# Mutating a minibinder against a Runella YciI family protein

The target is a YciI family protein from Runella, or possibly one domain of it. The site is a mostly helical stretch where charged side chains surround methionine, threonine and proline, with a loop methionine nearby.

Target sequence: MLYVIHAYDYTDAEALERRMTARPHHLEGAKTLKENGNFVMGGALLDPEGKMIGSMMVVDFDTEDQMNQWLHNDPYVTGKVWERIDAKPFRKADV

Starting design, an 85-residue minibinder: SGMSLEELAEKYGDPEIAEYMRDLLEEDPPSLLRFQMKQIKIIGPEKVLGQVVYLAMQLEEKEAKQVIKIFEEAAKKAAEEEAAQ

All structures and binding effects here come from computation, and none is measured. Each variant adds one mutation to the running best and is compared with it.

## Asp14Gly

The binder's loop residue Asp14 packs against target Arg23 and forms a salt bridge with it. Once Asp14Gly is in the sequence, predicted affinity is far lower. No reliable bound arrangement emerges, perhaps because glycine removes the charge pair and loosens the loop. The starting design remains the running best.

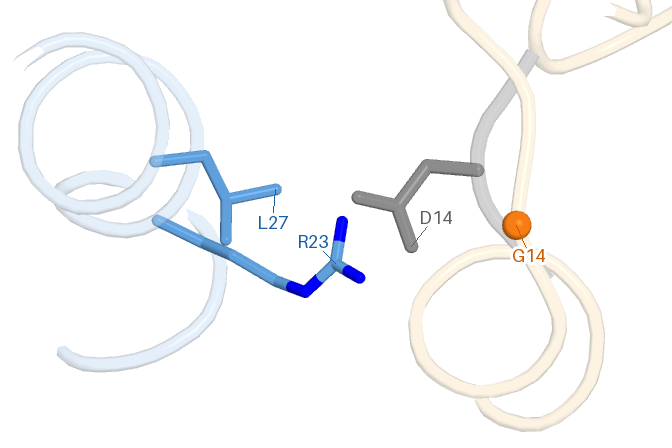
Asp14Gly near target Arg23 and Leu27, with the old side chain in gray, the new residue in orange and the target's residues in blue. Dashes in these pictures mark polar contacts in a single prediction; only those that persist from model to model count as bonds in the text.

## Gln39Met

Gln39, in binder helix 3, only grazes target Met20, Thr21 and Pro24. The predicted consequence of Gln39Met for complex formation is a gain. Methionine packs on Thr21 and Pro24, and binder Glu16 now reaches target Met20. A flexible, nonpolar chain probably suits the threonine methyl and proline ring better than an amide does. This becomes the running best.

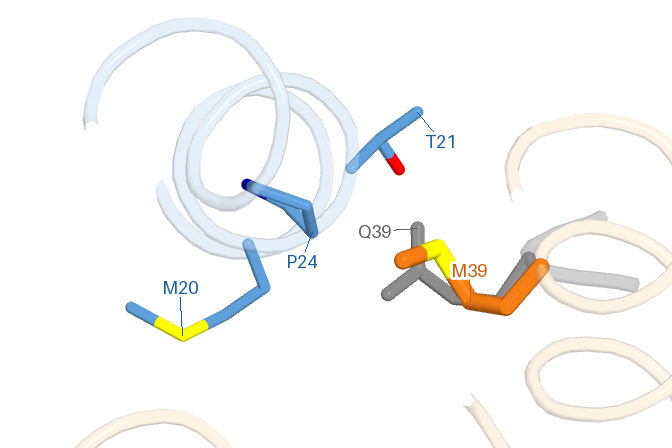
Gln39Met beside target Met20, Thr21 and Pro24.

## Ser31Arg

Ser31, also in binder helix 3, has no lasting contact with the target. If the binder carries Ser31Arg, it is expected to bind more strongly. Arginine forms salt bridges with target Glu14 and Glu17, which serine is presumably too short to reach. Glu17 also gains a hydrogen bond from binder Tyr20 and packing from binder Phe35. The running best now carries both Met39 and Arg31.

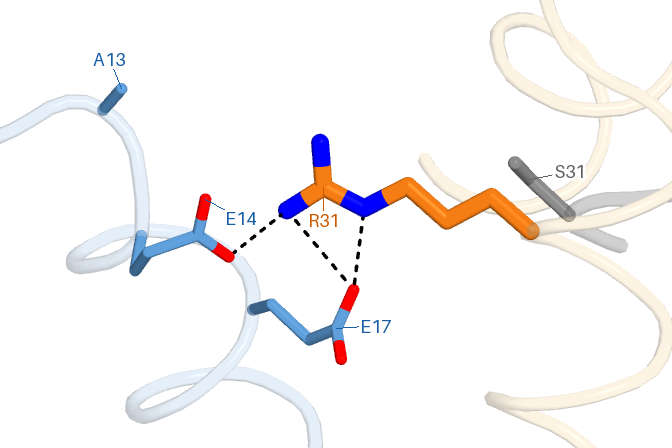
Ser31Arg beside target Ala13, Glu14 and Glu17.

## Glu16Leu

Glu16, in binder helix 2, lies against target Met20, Arg23 and Met52. With Glu16Leu in place, computed affinity is lower. Leucine touches the same three residues, so the contacts don't explain the drop, though a negative charge near Arg23 may be useful. Glu16 stays.

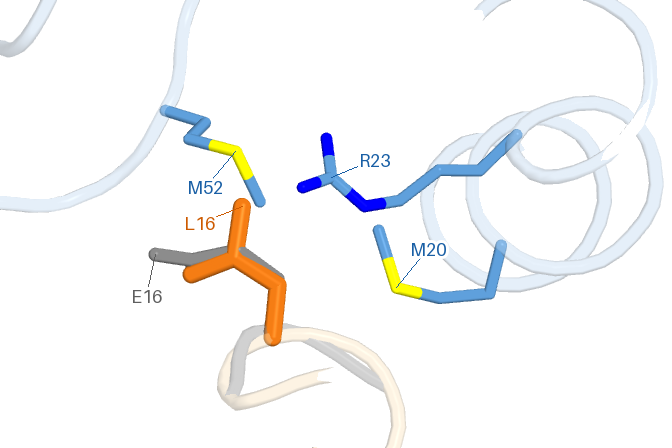
Glu16Leu among target Met20, Arg23 and Met52.

## Phe35Leu

Phe35, in binder helix 3, rests on target Glu17 and Met20. For complex formation, Phe35Leu means a large predicted loss. Leucine keeps Glu17 but misses Met20, and binder Met39 loses target Thr21. Being hydrophobic is apparently not enough: the ring's reach and broad face seem to matter. Phe35 is kept.

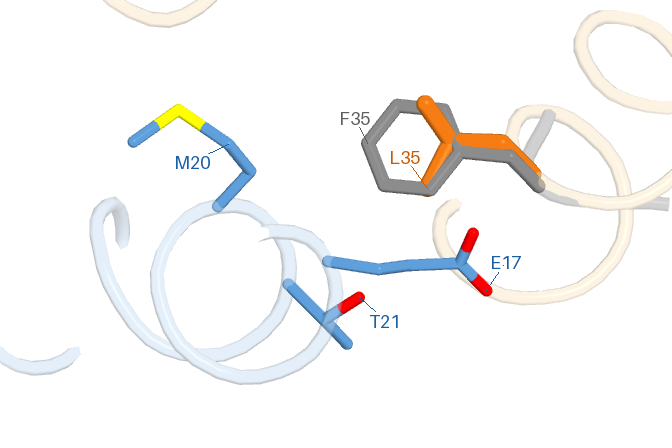
Phe35Leu beside target Glu17, Met20 and Thr21.

## Arg31Lys

Binder Arg31 pairs with target Glu14 and Glu17. Edited by Arg31Lys, the binder is predicted to bind less strongly. Lysine pairs only with Glu17, and that residue loses its contacts with binder Tyr20 and Phe35. A single amino group may organize this patch less well than arginine's wide guanidinium group. Arg31 stays.

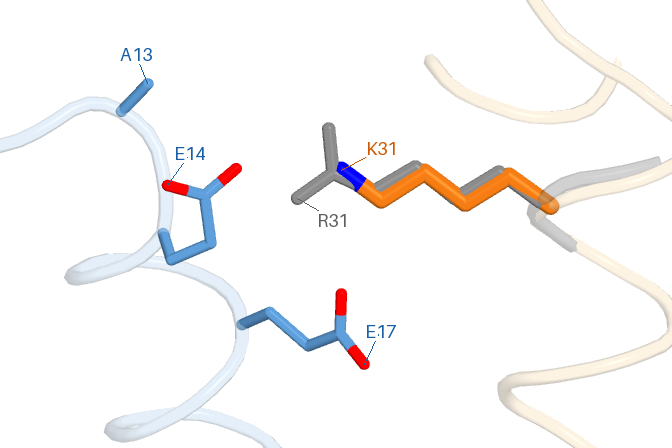
Arg31Lys beside target Ala13, Glu14 and Glu17.

## Gln51Ser

Gln51, in binder helix 4, just brushes target Pro24. Once Gln51Ser is introduced, modelled affinity is about the same. Serine makes no stable contact, while binder Lys38 gains a hydrogen bond to target Thr21. The glutamine's light touch probably contributes little. The running best is unchanged.

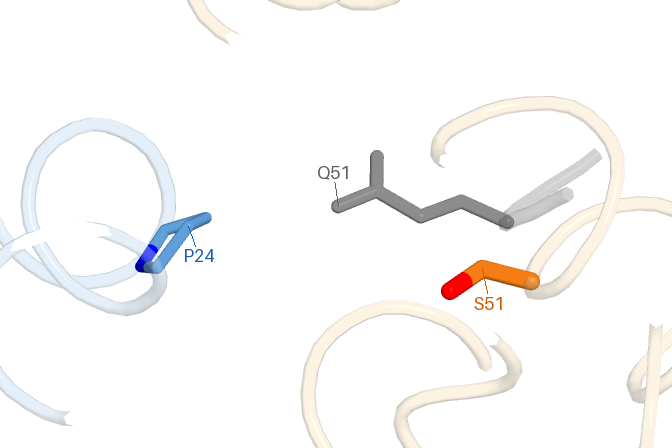
Gln51Ser near target Pro24.

## Met39His

Binder Met39 covers target Thr21 and Pro24. The computed effect of Met39His on complex formation is a large loss. Histidine retains only Pro24. Its rigid, polar ring likely cannot follow this surface as methionine does, and Met39 remains.

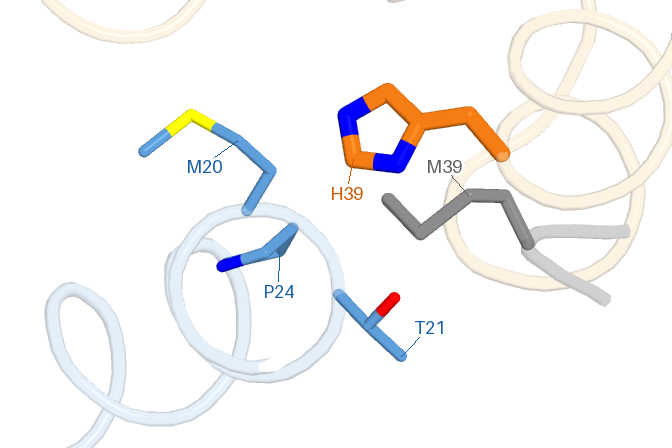
Met39His beside target Met20, Thr21 and Pro24.

## Phe35Glu

The ring of binder Phe35 packs on target Glu17 and Met20. If the binder takes Phe35Glu, it is expected to bind far less strongly. The new glutamate misses Met20 and presses against Glu17, a like charge, while binder Tyr20 loses its hold on Glu17. Binder Glu16 gains salt bridges to target Arg19 and Arg23, but these apparently cannot offset the repulsion and lost packing. The mutation is dropped.

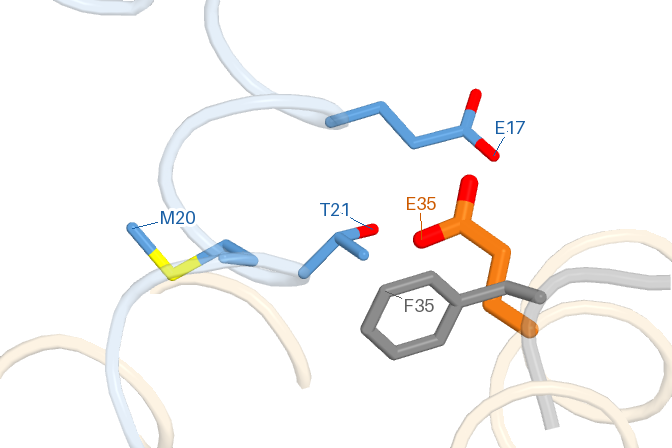
Phe35Glu beside target Glu17, Met20 and Thr21.

## Glu6Lys

Glu6, in binder helix 1, makes no steady contact with the target. With Glu6Lys in the sequence, predicted affinity is essentially unchanged. Lysine makes none either, so the reversed charge is probably too remote to matter. It is not carried forward.

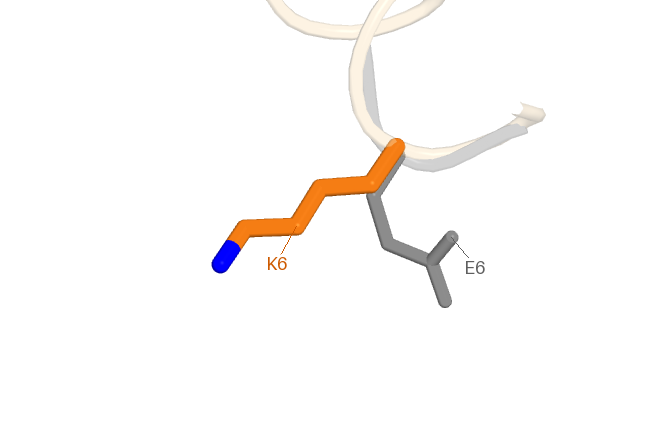
Glu6Lys, with no target residue close enough to draw.

## Asp14Asn

Binder Asp14 holds target Arg23 through packing and a salt bridge. The modelled consequence of Asp14Asn for the complex is a large loss. Asparagine still packs on Arg23 and hydrogen bonds to it, while binder Glu16 picks up a salt bridge to Arg23 and leaves target Met20. Since the two side chains have nearly the same shape, the missing charge is the likely cause. Asp14 stays.

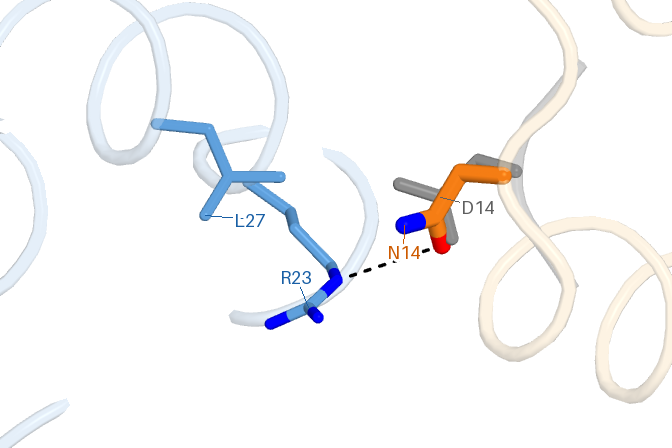
Asp14Asn near target Arg23 and Leu27.

## Arg31His

Binder Arg31 bridges target Glu14 and Glu17. Given Arg31His, the binder is predicted to bind about as strongly. Histidine replaces both salt bridges with a hydrogen bond to Glu17, so the bridges appear dispensable. Unlike lysine, it preserves the contacts of binder Tyr20 and Phe35 with Glu17, which may be what counts. The running best keeps arginine.

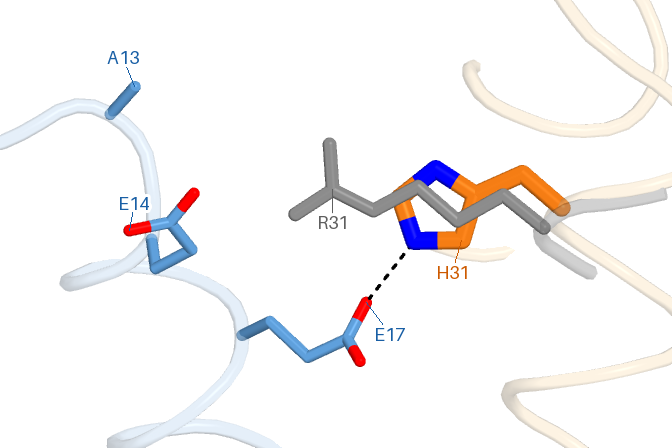
Arg31His beside target Ala13, Glu14 and Glu17.

## Val67Leu

Val67 sits in binder helix 5, off the interface. Once Val67Leu is made, computed affinity stays about level. Leucine does not engage the target either, and this conservative swap presumably leaves the binding face alone. Valine is retained.

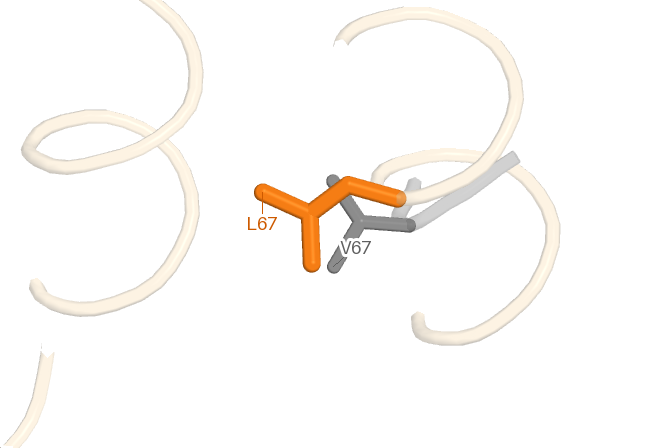
Val67Leu, with no target residue near enough to show.

## Lys47Asn

Lys47, in binder helix 4, forms a salt bridge with target Glu28. For complex formation, Lys47Asn makes little predicted difference. Asparagine has no lasting target contact. A charge pair at the end of the site may be worth little because water competes for both partners. The running best keeps Lys47.

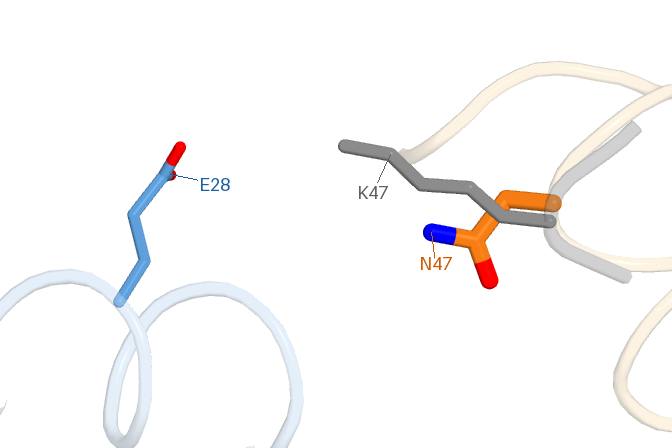
Lys47Asn near target Glu28.

## Asp14Ser

Binder Asp14 lies against target Arg23 and pairs with its charge. If the binder is changed by Asp14Ser, it is expected to bind far less strongly. Serine hydrogen bonds to Arg23, and binder Glu16 again trades target Met20 for a salt bridge to Arg23. Binder Ile17 also loses target Pro24, and binder Met39 loses target Thr21. As with glycine and asparagine, a neutral residue seems unable to anchor this loop, so Asp14 remains.

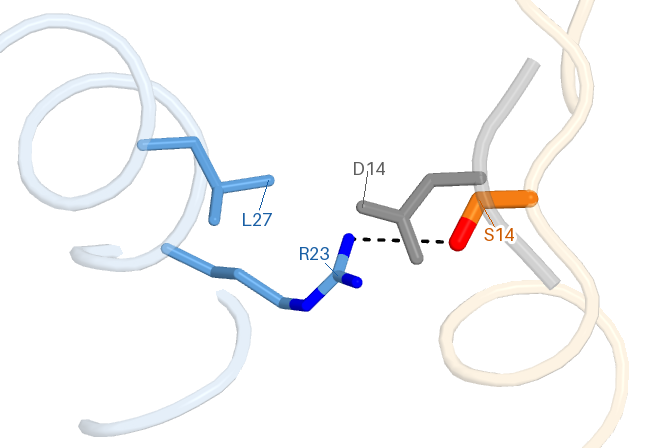
Asp14Ser near target Arg23 and Leu27.

## Glu16Arg

Binder Glu16 touches target Met20, Arg23 and Met52. With Glu16Arg present, modelled affinity is far lower. The binder adopts a different pose, where the arginine packs on target Asp9, Leu16 and Arg19, pairing with Asp9 but sitting near the like charge of Arg19. A positive side chain is probably unwelcome beside target Arg23 in the original pose. Glu16 is kept.

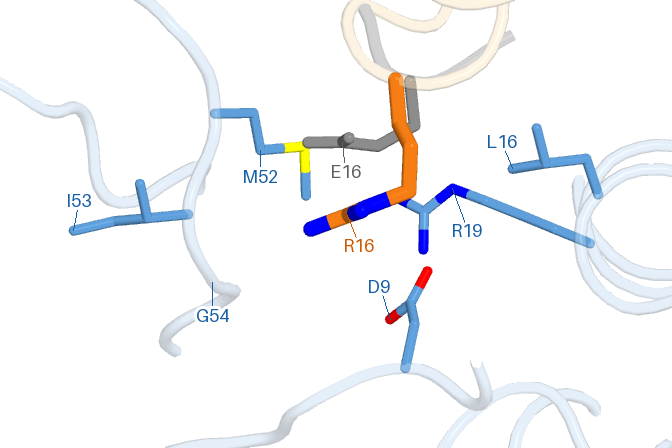
Glu16Arg with the old binder laid onto the new pose, showing target Asp9, Leu16, Arg19, Met52, Ile53 and Gly54.

## Phe35Asp

Binder Phe35 spans target Glu17 and Met20. The predicted result of Phe35Asp for complex formation is a large loss. The binder finds no dependable pose, so there are no contacts to read. A short acid would plausibly leave Met20 uncovered and repel Glu17. The running best stands.

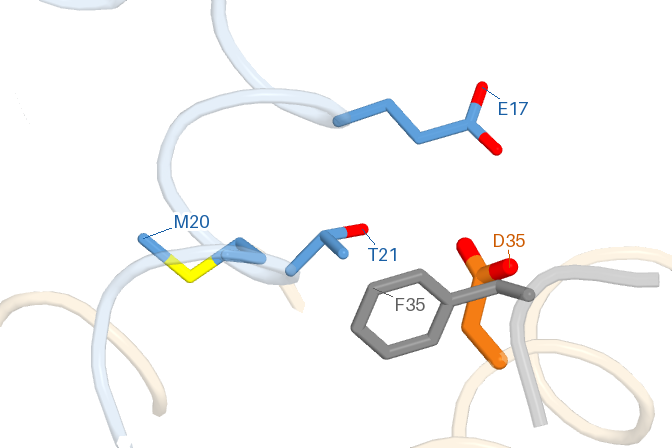
Phe35Asp with target Glu17, Met20 and Thr21.

## Phe35Asn

Binder Phe35 supplies a flat, nonpolar face to target Glu17 and Met20. Carrying Phe35Asn, the binder is predicted to bind far less strongly. Asparagine only skims target Glu17 and Thr21. Binder Glu16 leaves target Met20 and binder Tyr20 loses its hydrogen bond, despite new polar links from binder Glu16 and Lys38 to target Arg23 and Thr21, respectively. Asparagine is neutral, which points to lost packing on Met20 as the problem these replacements share. Phe35 stays.

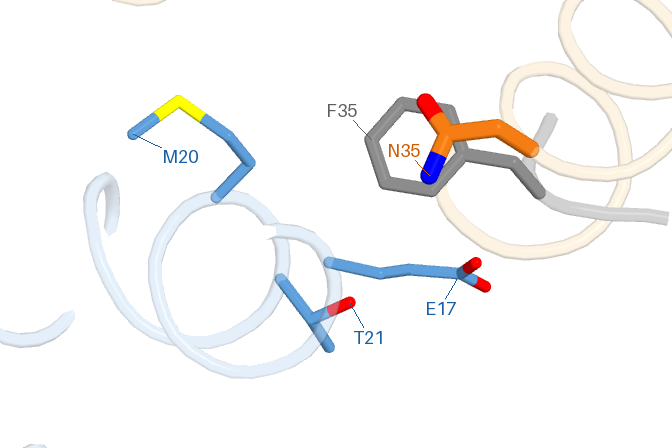
Phe35Asn beside target Glu17, Met20 and Thr21.

## Met39Val

Binder Met39 reaches both target Thr21 and Pro24. Once Met39Val is in the sequence, expected affinity is lower. Valine keeps Thr21 but loses Pro24, probably because it is too short to span them. The running best keeps methionine.

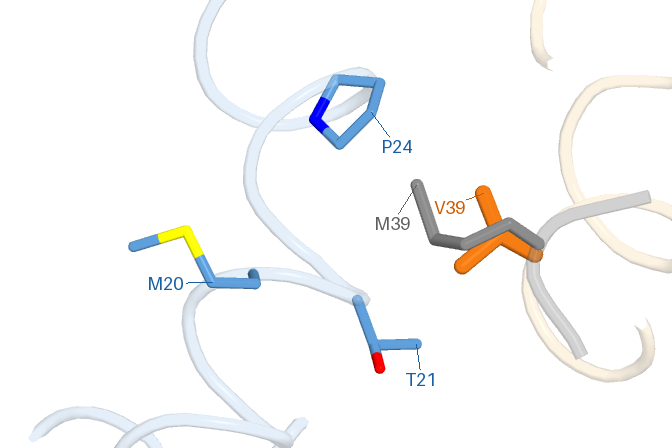
Met39Val beside target Met20, Thr21 and Pro24.

## What this target wants

The overall best design combines Gln39Met and Ser31Arg. It has a confidently modelled interface and is predicted to bind far better than the start.

Final design: SGMSLEELAEKYGDPEIAEYMRDLLEEDPPRLLRFQMKMIKIIGPEKVLGQVVYLAMQLEEKEAKQVIKIFEEAAKKAAEEEAAQ

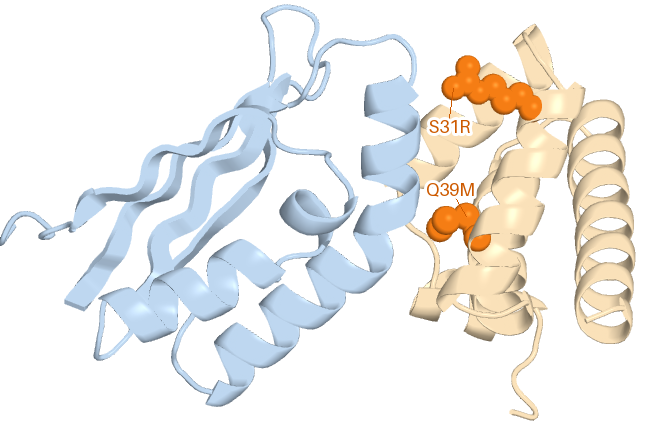
The whole final complex, with the target in pale blue, the binder in pale orange and the side chains that differ from the start as orange spheres.

The predictions favor a nonpolar center on binder helix 3: an aromatic ring at position 35 over target Glu17 and Met20, and a long, flexible chain at 39 across target Thr21 and Pro24. Binder Ile17, Tyr20, Lys38 and Ile43 add surrounding contacts, though their importance is untested.

Around that center, they favor aspartate at binder position 14 against target Arg23, with glutamate nearby at 16. At binder position 31, arginine or histidine engages target Glu17 while keeping the neighboring contacts intact. Binder positions 6, 47, 51 and 67 each tolerate the substitution tried.

The changes to avoid, by these predictions, are a neutral residue at 14, leucine or especially arginine at 16, serine or lysine at 31, smaller or acidic side chains at 35, and short or polar ones at 39.